# Editing a minibinder against a putative TetR family regulator

The target is a putative TetR family transcriptional regulator from Actinomycetes.

Target sequence: MPRNARTPRDRWVDEALSALAEGGPDAVRIEALARRLGVTKGGFYGYFDDRGALLDAALDRWERDSVDDVLAAIERTGGDLREQAVLAGQLTFADDLLPVDLAVREWARRDDEVARRLRHVDERRMGLLRTALADDSRSEDELEAWCLIAFCVAIGNGLLRAEHPRHTRDEVMATVRRLVVGEG

Starting binder sequence: RLTMYEVRILARDQVDEDNAGTAALAVYILQIILPGIKEPTLDELEKAVDKGEAKARELRDALSESDKKRRKTFADLVELFADLREAVKERKAA

In silico complex, binder last:
Amino acid sequence: MPRNARTPRDRWVDEALSALAEGGPDAVRIEALARRLGVTKGGFYGYFDDRGALLDAALDRWERDSVDDVLAAIERTGGDLREQAVLAGQLTFADDLLPVDLAVREWARRDDEVARRLRHVDERRMGLLRTALADDSRSEDELEAWCLIAFCVAIGNGLLRAEHPRHTRDEVMATVRRLVVGEG
Amino acid sequence: RLTMYEVRILARDQVDEDNAGTAALAVYILQIILPGIKEPTLDELEKAVDKGEAKARELRDALSESDKKRRKTFADLVELFADLREAVKERKAA
């Protein structure tokens, strides 16, 4: 089977995203990443003008993971609208992507450029939700409210530390998904 | 051990950019097979990959021959899971 090796540039971007998820933008340090990659700091400047360029590339990858790849996956499934809605909700805030997303959201509080990028991604995500949750029984106002509820619950699931007395978080989230989608 | 984001990277390495959606689907399936596991061991990942391939093959074979788009999607997933198995084996050997 053919395989595509990552380019050296892509390896830098992937390591930056991992560091960002673990400790925010301050954890993205060129010398530390070079050690993790087993390369020199000089090799970095062959691909990026500075640390900001690396962070920009990491944000570009985050957007592709969060939006473009979700769209591509939905297109391939061929399911009905309800099946697509369930898949879209599960993919856009997948467990592996949520830590990166939360780090970006925290960073956006301190950086206007990151805030602008986050707004753009969130607008794209709301678009996905509107398509996925569209239902003849919902008015435009109700649709928008349900999209907001679904989106906020997905983010809040990564932040809320309260334990549930008789349920796991996964069980509660499954019920939330049924309520949002409107399963009988 | 790999984080699930590192598993996403590994899956993405098995496809070109035109097939990034297939890698996303594979990661989604693996998360269903590995519920609540944030950092599977390589052995756990290999077993999950085996289950993912078997499931993709089952879904492909259940579809009508006339449903070419969905059959191709699951055929692509079978190939991706096979490539992932080899990639996991290589990491275990290193």

All structures and binding effects here are computed, not measured.

## The contact face of helix 2

The first variant makes the edit Q31K in the parent, meaning the best design so far. Binder Q31, on helix 2, forms a hydrogen bond with target D96. Is this binder improved by Q31K?

Result: It appears not; predicted binding worsens, and Q31 stays. Lysine beside aspartate looks attractive, but the variant cannot be placed reliably on the target. Glutamine's shorter, neutral amide may suit the local geometry better.

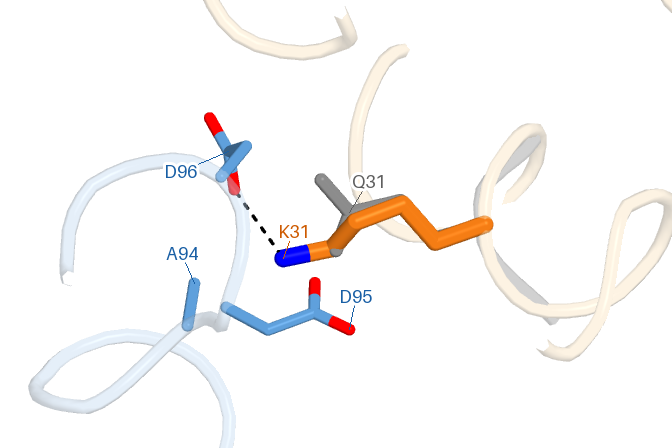
Q31K near target A94, D95 and D96, with the old side chain gray, the new one orange and target residues blue. The close-ups each come from a single predicted structure, whose polar contacts are dashed; the text counts only contacts that most of the models share.

Binder L25, also on helix 2, rests against target A73. What does L25R do to the binder's affinity for the target?

Result: It sharply lowers predicted affinity, so L25 remains. No dependable arrangement of the complex emerges. A long, charged side chain is probably hard to accommodate against alanine's small nonpolar surface.

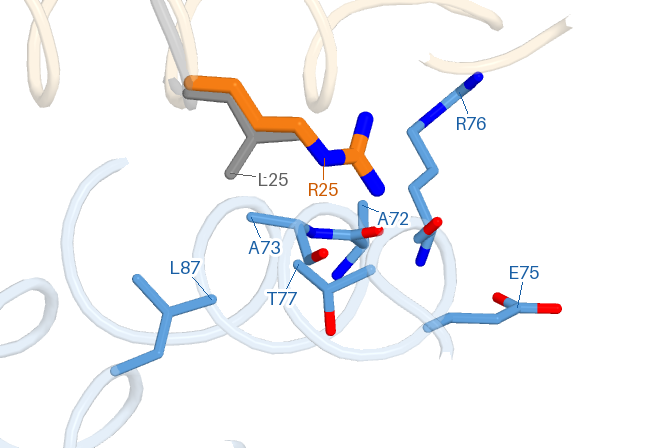
L25R, laid onto the parent's pose, near target A72, A73, R76 and T77.

One turn along, binder Y28 lies against target L87, Q90 and L91 and hydrogen-bonds to Q90. True or false: the Y28L variant binds less tightly than the parent.

Result: True, it is predicted to bind far less tightly and is dropped. Its placement is uncertain. Leucine keeps the position hydrophobic but offers neither a flat ring nor a polar group, and either loss could matter.

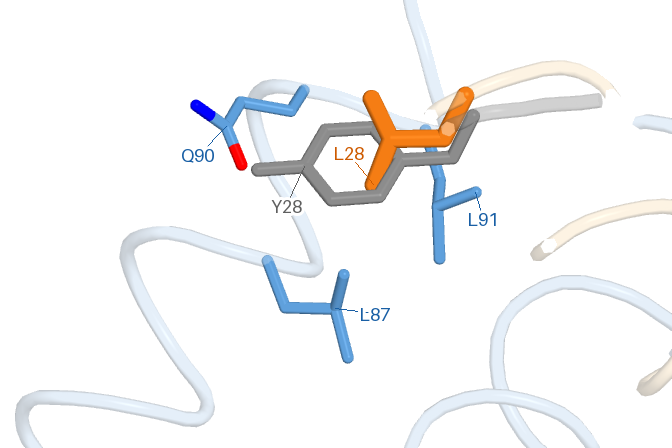
Y28L beside target L87, Q90 and L91.

## Helices 4 and 1

Binder L84, on helix 4, has no consistent contact with the target. Would you expect L84I to help this binder engage?

Result: Yes, it is predicted to help, and this variant becomes the parent. I84 makes no consistent contact either. Elsewhere, binder Q31 gains a hydrogen bond to the backbone of target D95, while binder D13 and V15 lose their backbone hydrogen bonds to target N4. Altered packing within the binder might be responsible, but the contacts do not clearly explain the gain.

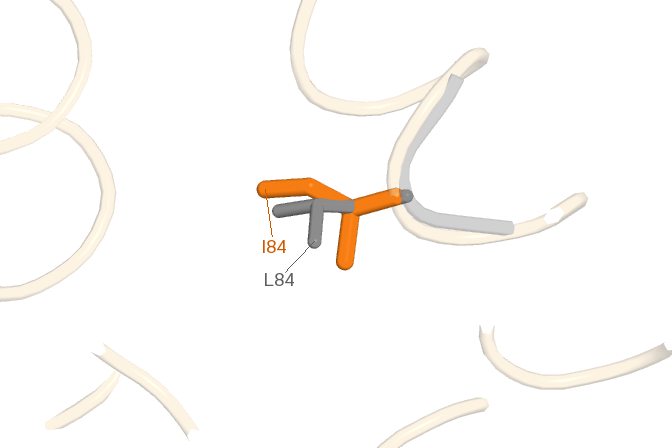
L84I, with no target residue near enough to draw.

On helix 1, binder Y5 sits against target L17 and L97 and hydrogen-bonds to target D65. Is Y5L bad news for binding?

Result: Yes, predicted binding suffers badly, and Y5 is kept. The variant has no trustworthy bound structure. Tyrosine likely does two jobs here, covering leucines with its ring and reaching an aspartate with its hydroxyl, and leucine cannot do both.

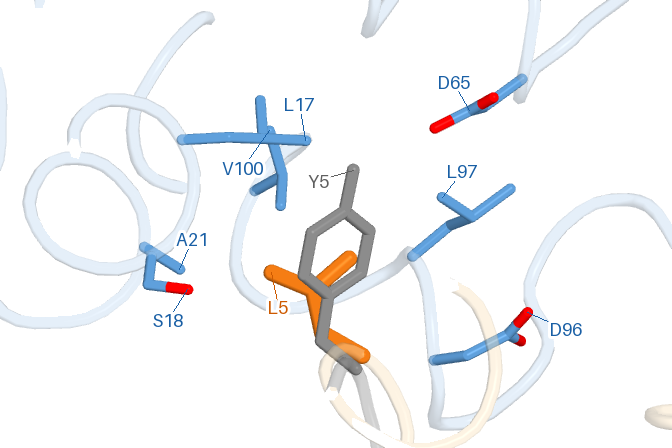
Y5L among target L17, D65, L97 and V100.

## Helix 2 and the loop before it

Binder D16, in the loop, only grazes target R3 and N4. Binder G21, early in helix 2, brushes target D69, A72 and A73. Is the binder improved by D16L+G21E?

Result: It appears not; modelled binding is far worse, with no settled placement, and both edits are discarded. Glutamate could crowd the target helix and repel its D69, while leucine removes a negative charge near target R3. Either edit could be at fault.

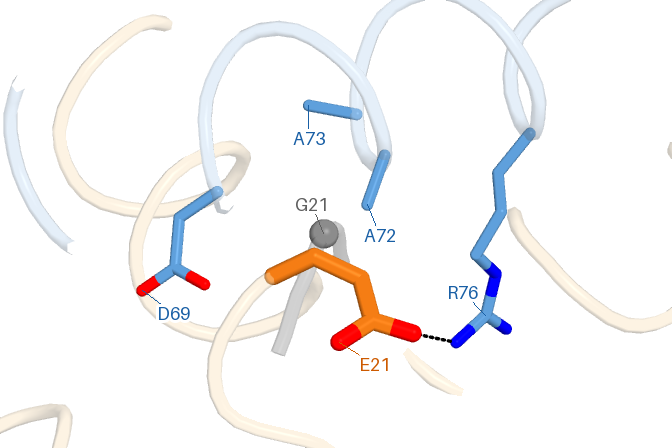
G21E near target D69, A72, A73 and R76.

Binder V27 makes only glancing contact with target D96. Binder Q31 now leans on D96 and hydrogen-bonds both to it and to the backbone of target D95. What does V27N+Q31R do to affinity?

Result: Computed affinity falls steeply, and the parent stands. The new contacts cannot be read reliably. The loss echoes Q31K, suggesting that a positive charge is no substitute for glutamine, although asparagine at 27 could also weaken the helix.

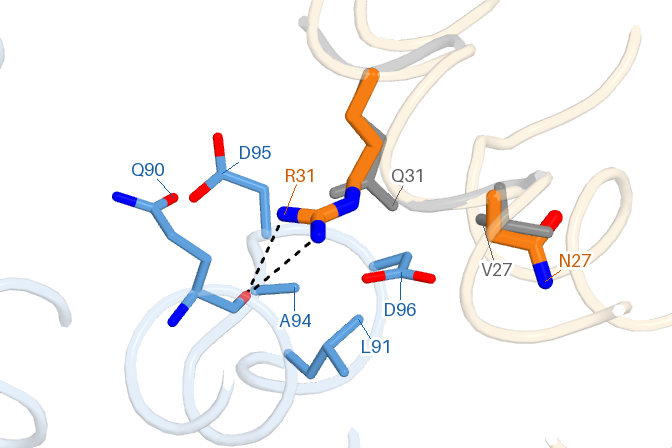
V27N+Q31R near target A94, D95 and D96.

Binder A24 lies just within reach of target D69, A73 and L91, while binder R70, on helix 4, rests on target T77 and G78. True or false: the A24K+R70V variant binds less tightly than the parent.

Result: True, predicted binding is much weaker, and neither edit is kept. The complex is poorly defined. Lysine may be too large for the space at 24, and valine may give up arginine's contacts, but the effects cannot be separated.

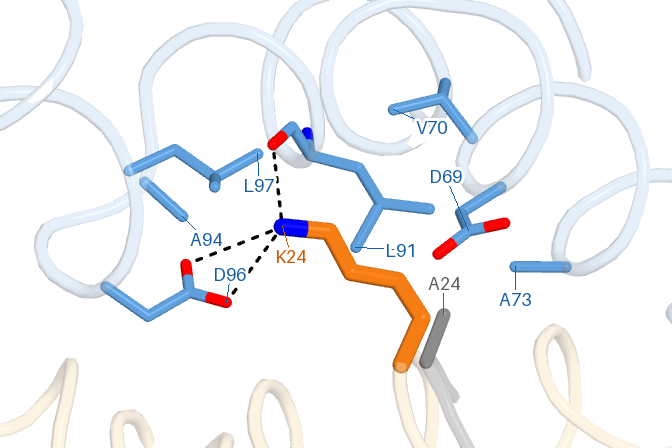
A24K near target D69, A73 and L91.

Binder E17, in the loop, skims target R61, and binder A24 still sits loosely by target D69, A73 and L91. Would you expect E17D+A24T to help engagement?

Result: Yes, it is expected to help, and both edits enter the parent. T24 now nestles against target A73 and L91, while D17 holds no regular contact. Binder R12 loses its salt bridge to target D14, but also its contact with the like-charged target R61. Threonine plausibly fills a small gap, though neither edit is tested alone.

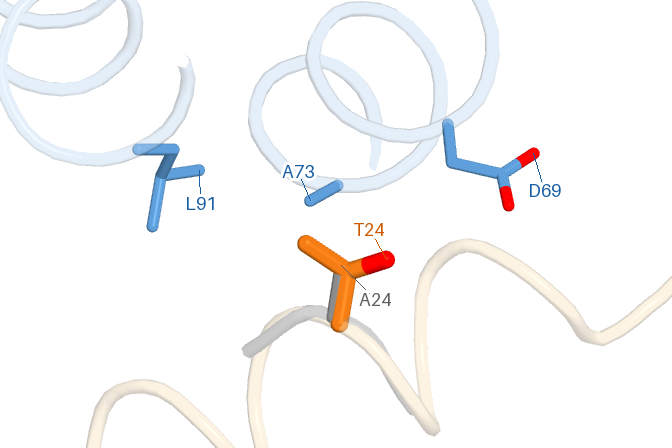
A24T beside target D69, A73 and L91.

Binder T22 hydrogen-bonds to target R76. Binder Y28 still covers target L87, Q90 and L91, with its hydrogen bond to Q90. Is T22I+Y28H bad news for binding?

Result: No, it is good news: predicted binding rises greatly, and this variant is the new parent. I22 lies against R76, and H28 touches the same residues as tyrosine did, although both hydrogen bonds are gone. Isoleucine may suit the nonpolar stretch of arginine's side chain, while histidine preserves the polar ring that Y28L lacked. The credit belongs to the pair.

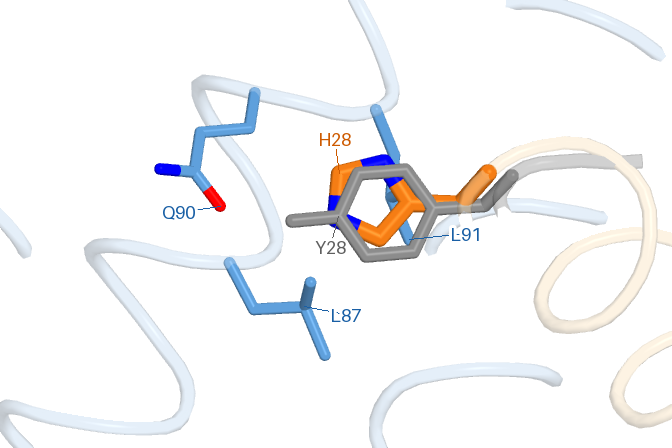
Y28H beside target L87, Q90 and L91.

In this parent, binder D17 hydrogen-bonds to target N4. Is the binder improved by D17V?

Result: It appears not; predicted binding worsens greatly, so D17 stays. V17 finds no lasting contact, and binder D16 leaves target R3. Binder R12 trades proximity to target R64 for R61 and gains a salt bridge to target D65, while binder K38 gains one to target D95. These apparently fail to compensate, suggesting that aspartate helps hold the loop against the target's N-terminal segment.

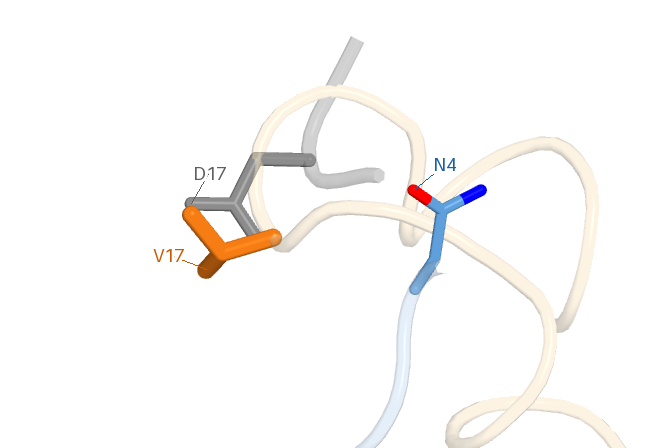
D17V beside target N4.

## Around the target's aspartates

Binder R12, on helix 1, now forms a salt bridge with target D69 and lies near the like-charged target R64. Binder G21 scarcely meets target D69, A72 and A73. What does R12H+G21M do to affinity?

Result: It lowers predicted affinity severely, leaving no credible bound arrangement, and the parent is unchanged. Histidine, shorter and mostly neutral, probably cannot sustain the salt bridge. Both variants that enlarge G21 fare badly, which hints at limited room, but each carries a second edit.

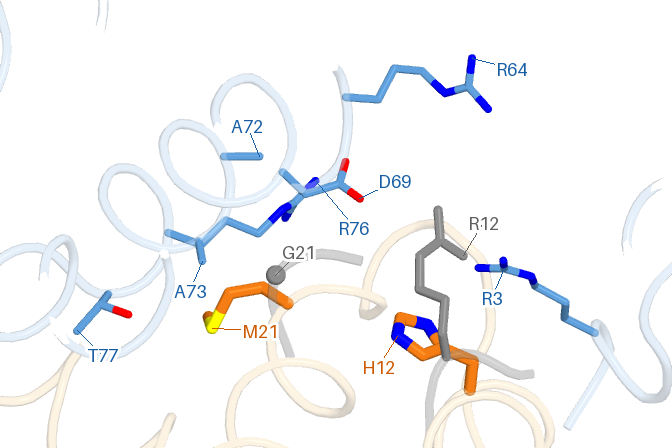
R12H+G21M near target R64, D69, A72 and A73.

Binder H28 contacts target L87, Q90 and L91, and binder Q31 hydrogen-bonds to target D96. True or false: the H28V+Q31R variant binds less tightly than the parent.

Result: True, modelled binding is far weaker, and the variant is set aside. V28 retains only L91, and R31 rests on target A94 without bonding to D96. Binder Y5 picks up target V100. Reduced coverage at 28 and the missing hydrogen bond at 31 are both plausible causes, consistent with earlier variants at these positions.

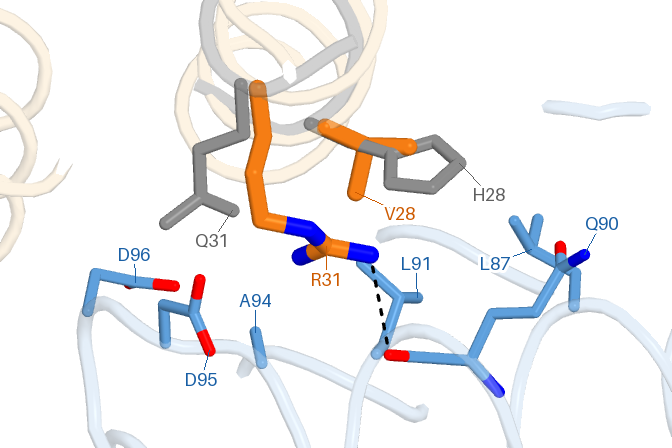
H28V+Q31R near target L87, Q90, L91, A94 and D96.

Binder R8, on helix 1, forms a salt bridge with target D96 and lies along target L97. Binder D83, on helix 4, has no regular partner on the target. Would you expect R8L+D83P to help engagement?

Result: No, it is predicted to hinder engagement greatly, and both edits are dropped. Where the variant sits is unclear. Leucine cannot form the salt bridge, and proline, lacking a backbone amide hydrogen, may disrupt helix 4. Either could be enough.

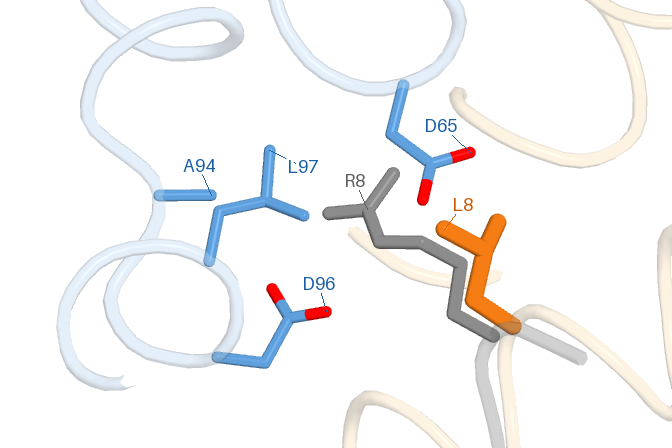
R8L, laid onto the parent's pose, near target D65, D96 and L97.

Binder M4, on helix 1, touches target D96, while binder R70 no longer contacts the target consistently. Is M4S+R70P bad news for binding?

Result: Yes, computed binding suffers, and the parent is retained. S4 still touches D96, P70 has no lasting contact, and binder D83 gains a hydrogen bond to the backbone of target M1. These contacts do not explain the loss; a smaller side chain at 4 or proline strain in helix 4 might.

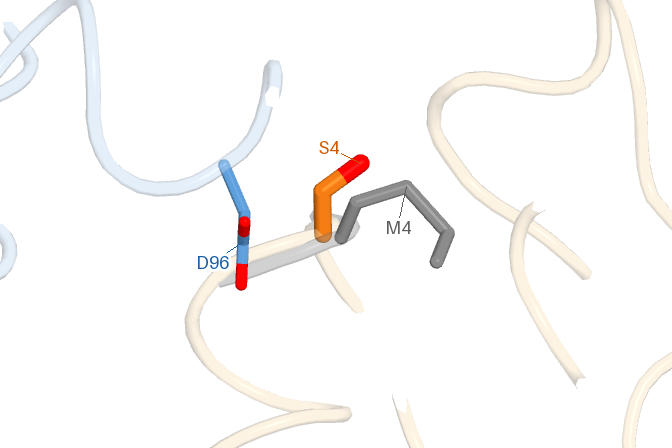
M4S beside target D96.

## The whole interface

The best design carries E17D+T22I+A24T+Y28H+L84I. It is predicted to bind far better than the starting binder, with a confidently modelled interface.

Final binder sequence: RLTMYEVRILARDQVDDDNAGIATLAVHILQIILPGIKEPTLDELEKAVDKGEAKARELRDALSESDKKRRKTFADLVELFADIREAVKERKAA

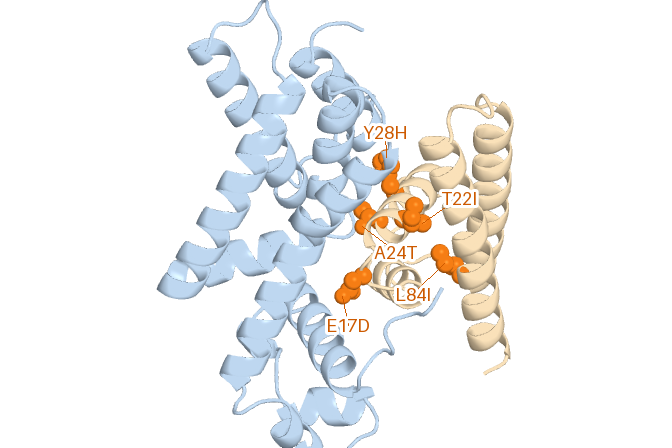
The final complex, with the target pale blue, the binder pale orange and side chains that differ from the start shown as orange spheres.

On binder helix 1, the predictions favor tyrosine at 5, whose ring and hydroxyl serve target L17, L97 and D65. Paired edits also support arginines at 8 and 12, opposite target D96 and D69. In the loop, they favor aspartate at 17 for its hydrogen bond to target N4.

On helix 2, they favor leucine at 25 against target A73 and T77, and neutral glutamine at 31 beside target D96. With less certainty about each edit's share, they favor nonpolar isoleucine at 22 on target R76, compact threonine at 24 against target A73 and L91, and a polar ring at 28 over target L87, Q90 and L91. On helix 4, isoleucine at 84 seems to help indirectly, while binder K69, T73 and D76 meet target E75 and R76 but remain untested.

The predictions disfavor long, positive side chains at binder positions 25 and 31, even with target aspartates beside the latter, and aliphatic replacements at 5, 17 and 28. More tentatively, they disfavor bulk at 21, lysine at 24 and proline within helix 4.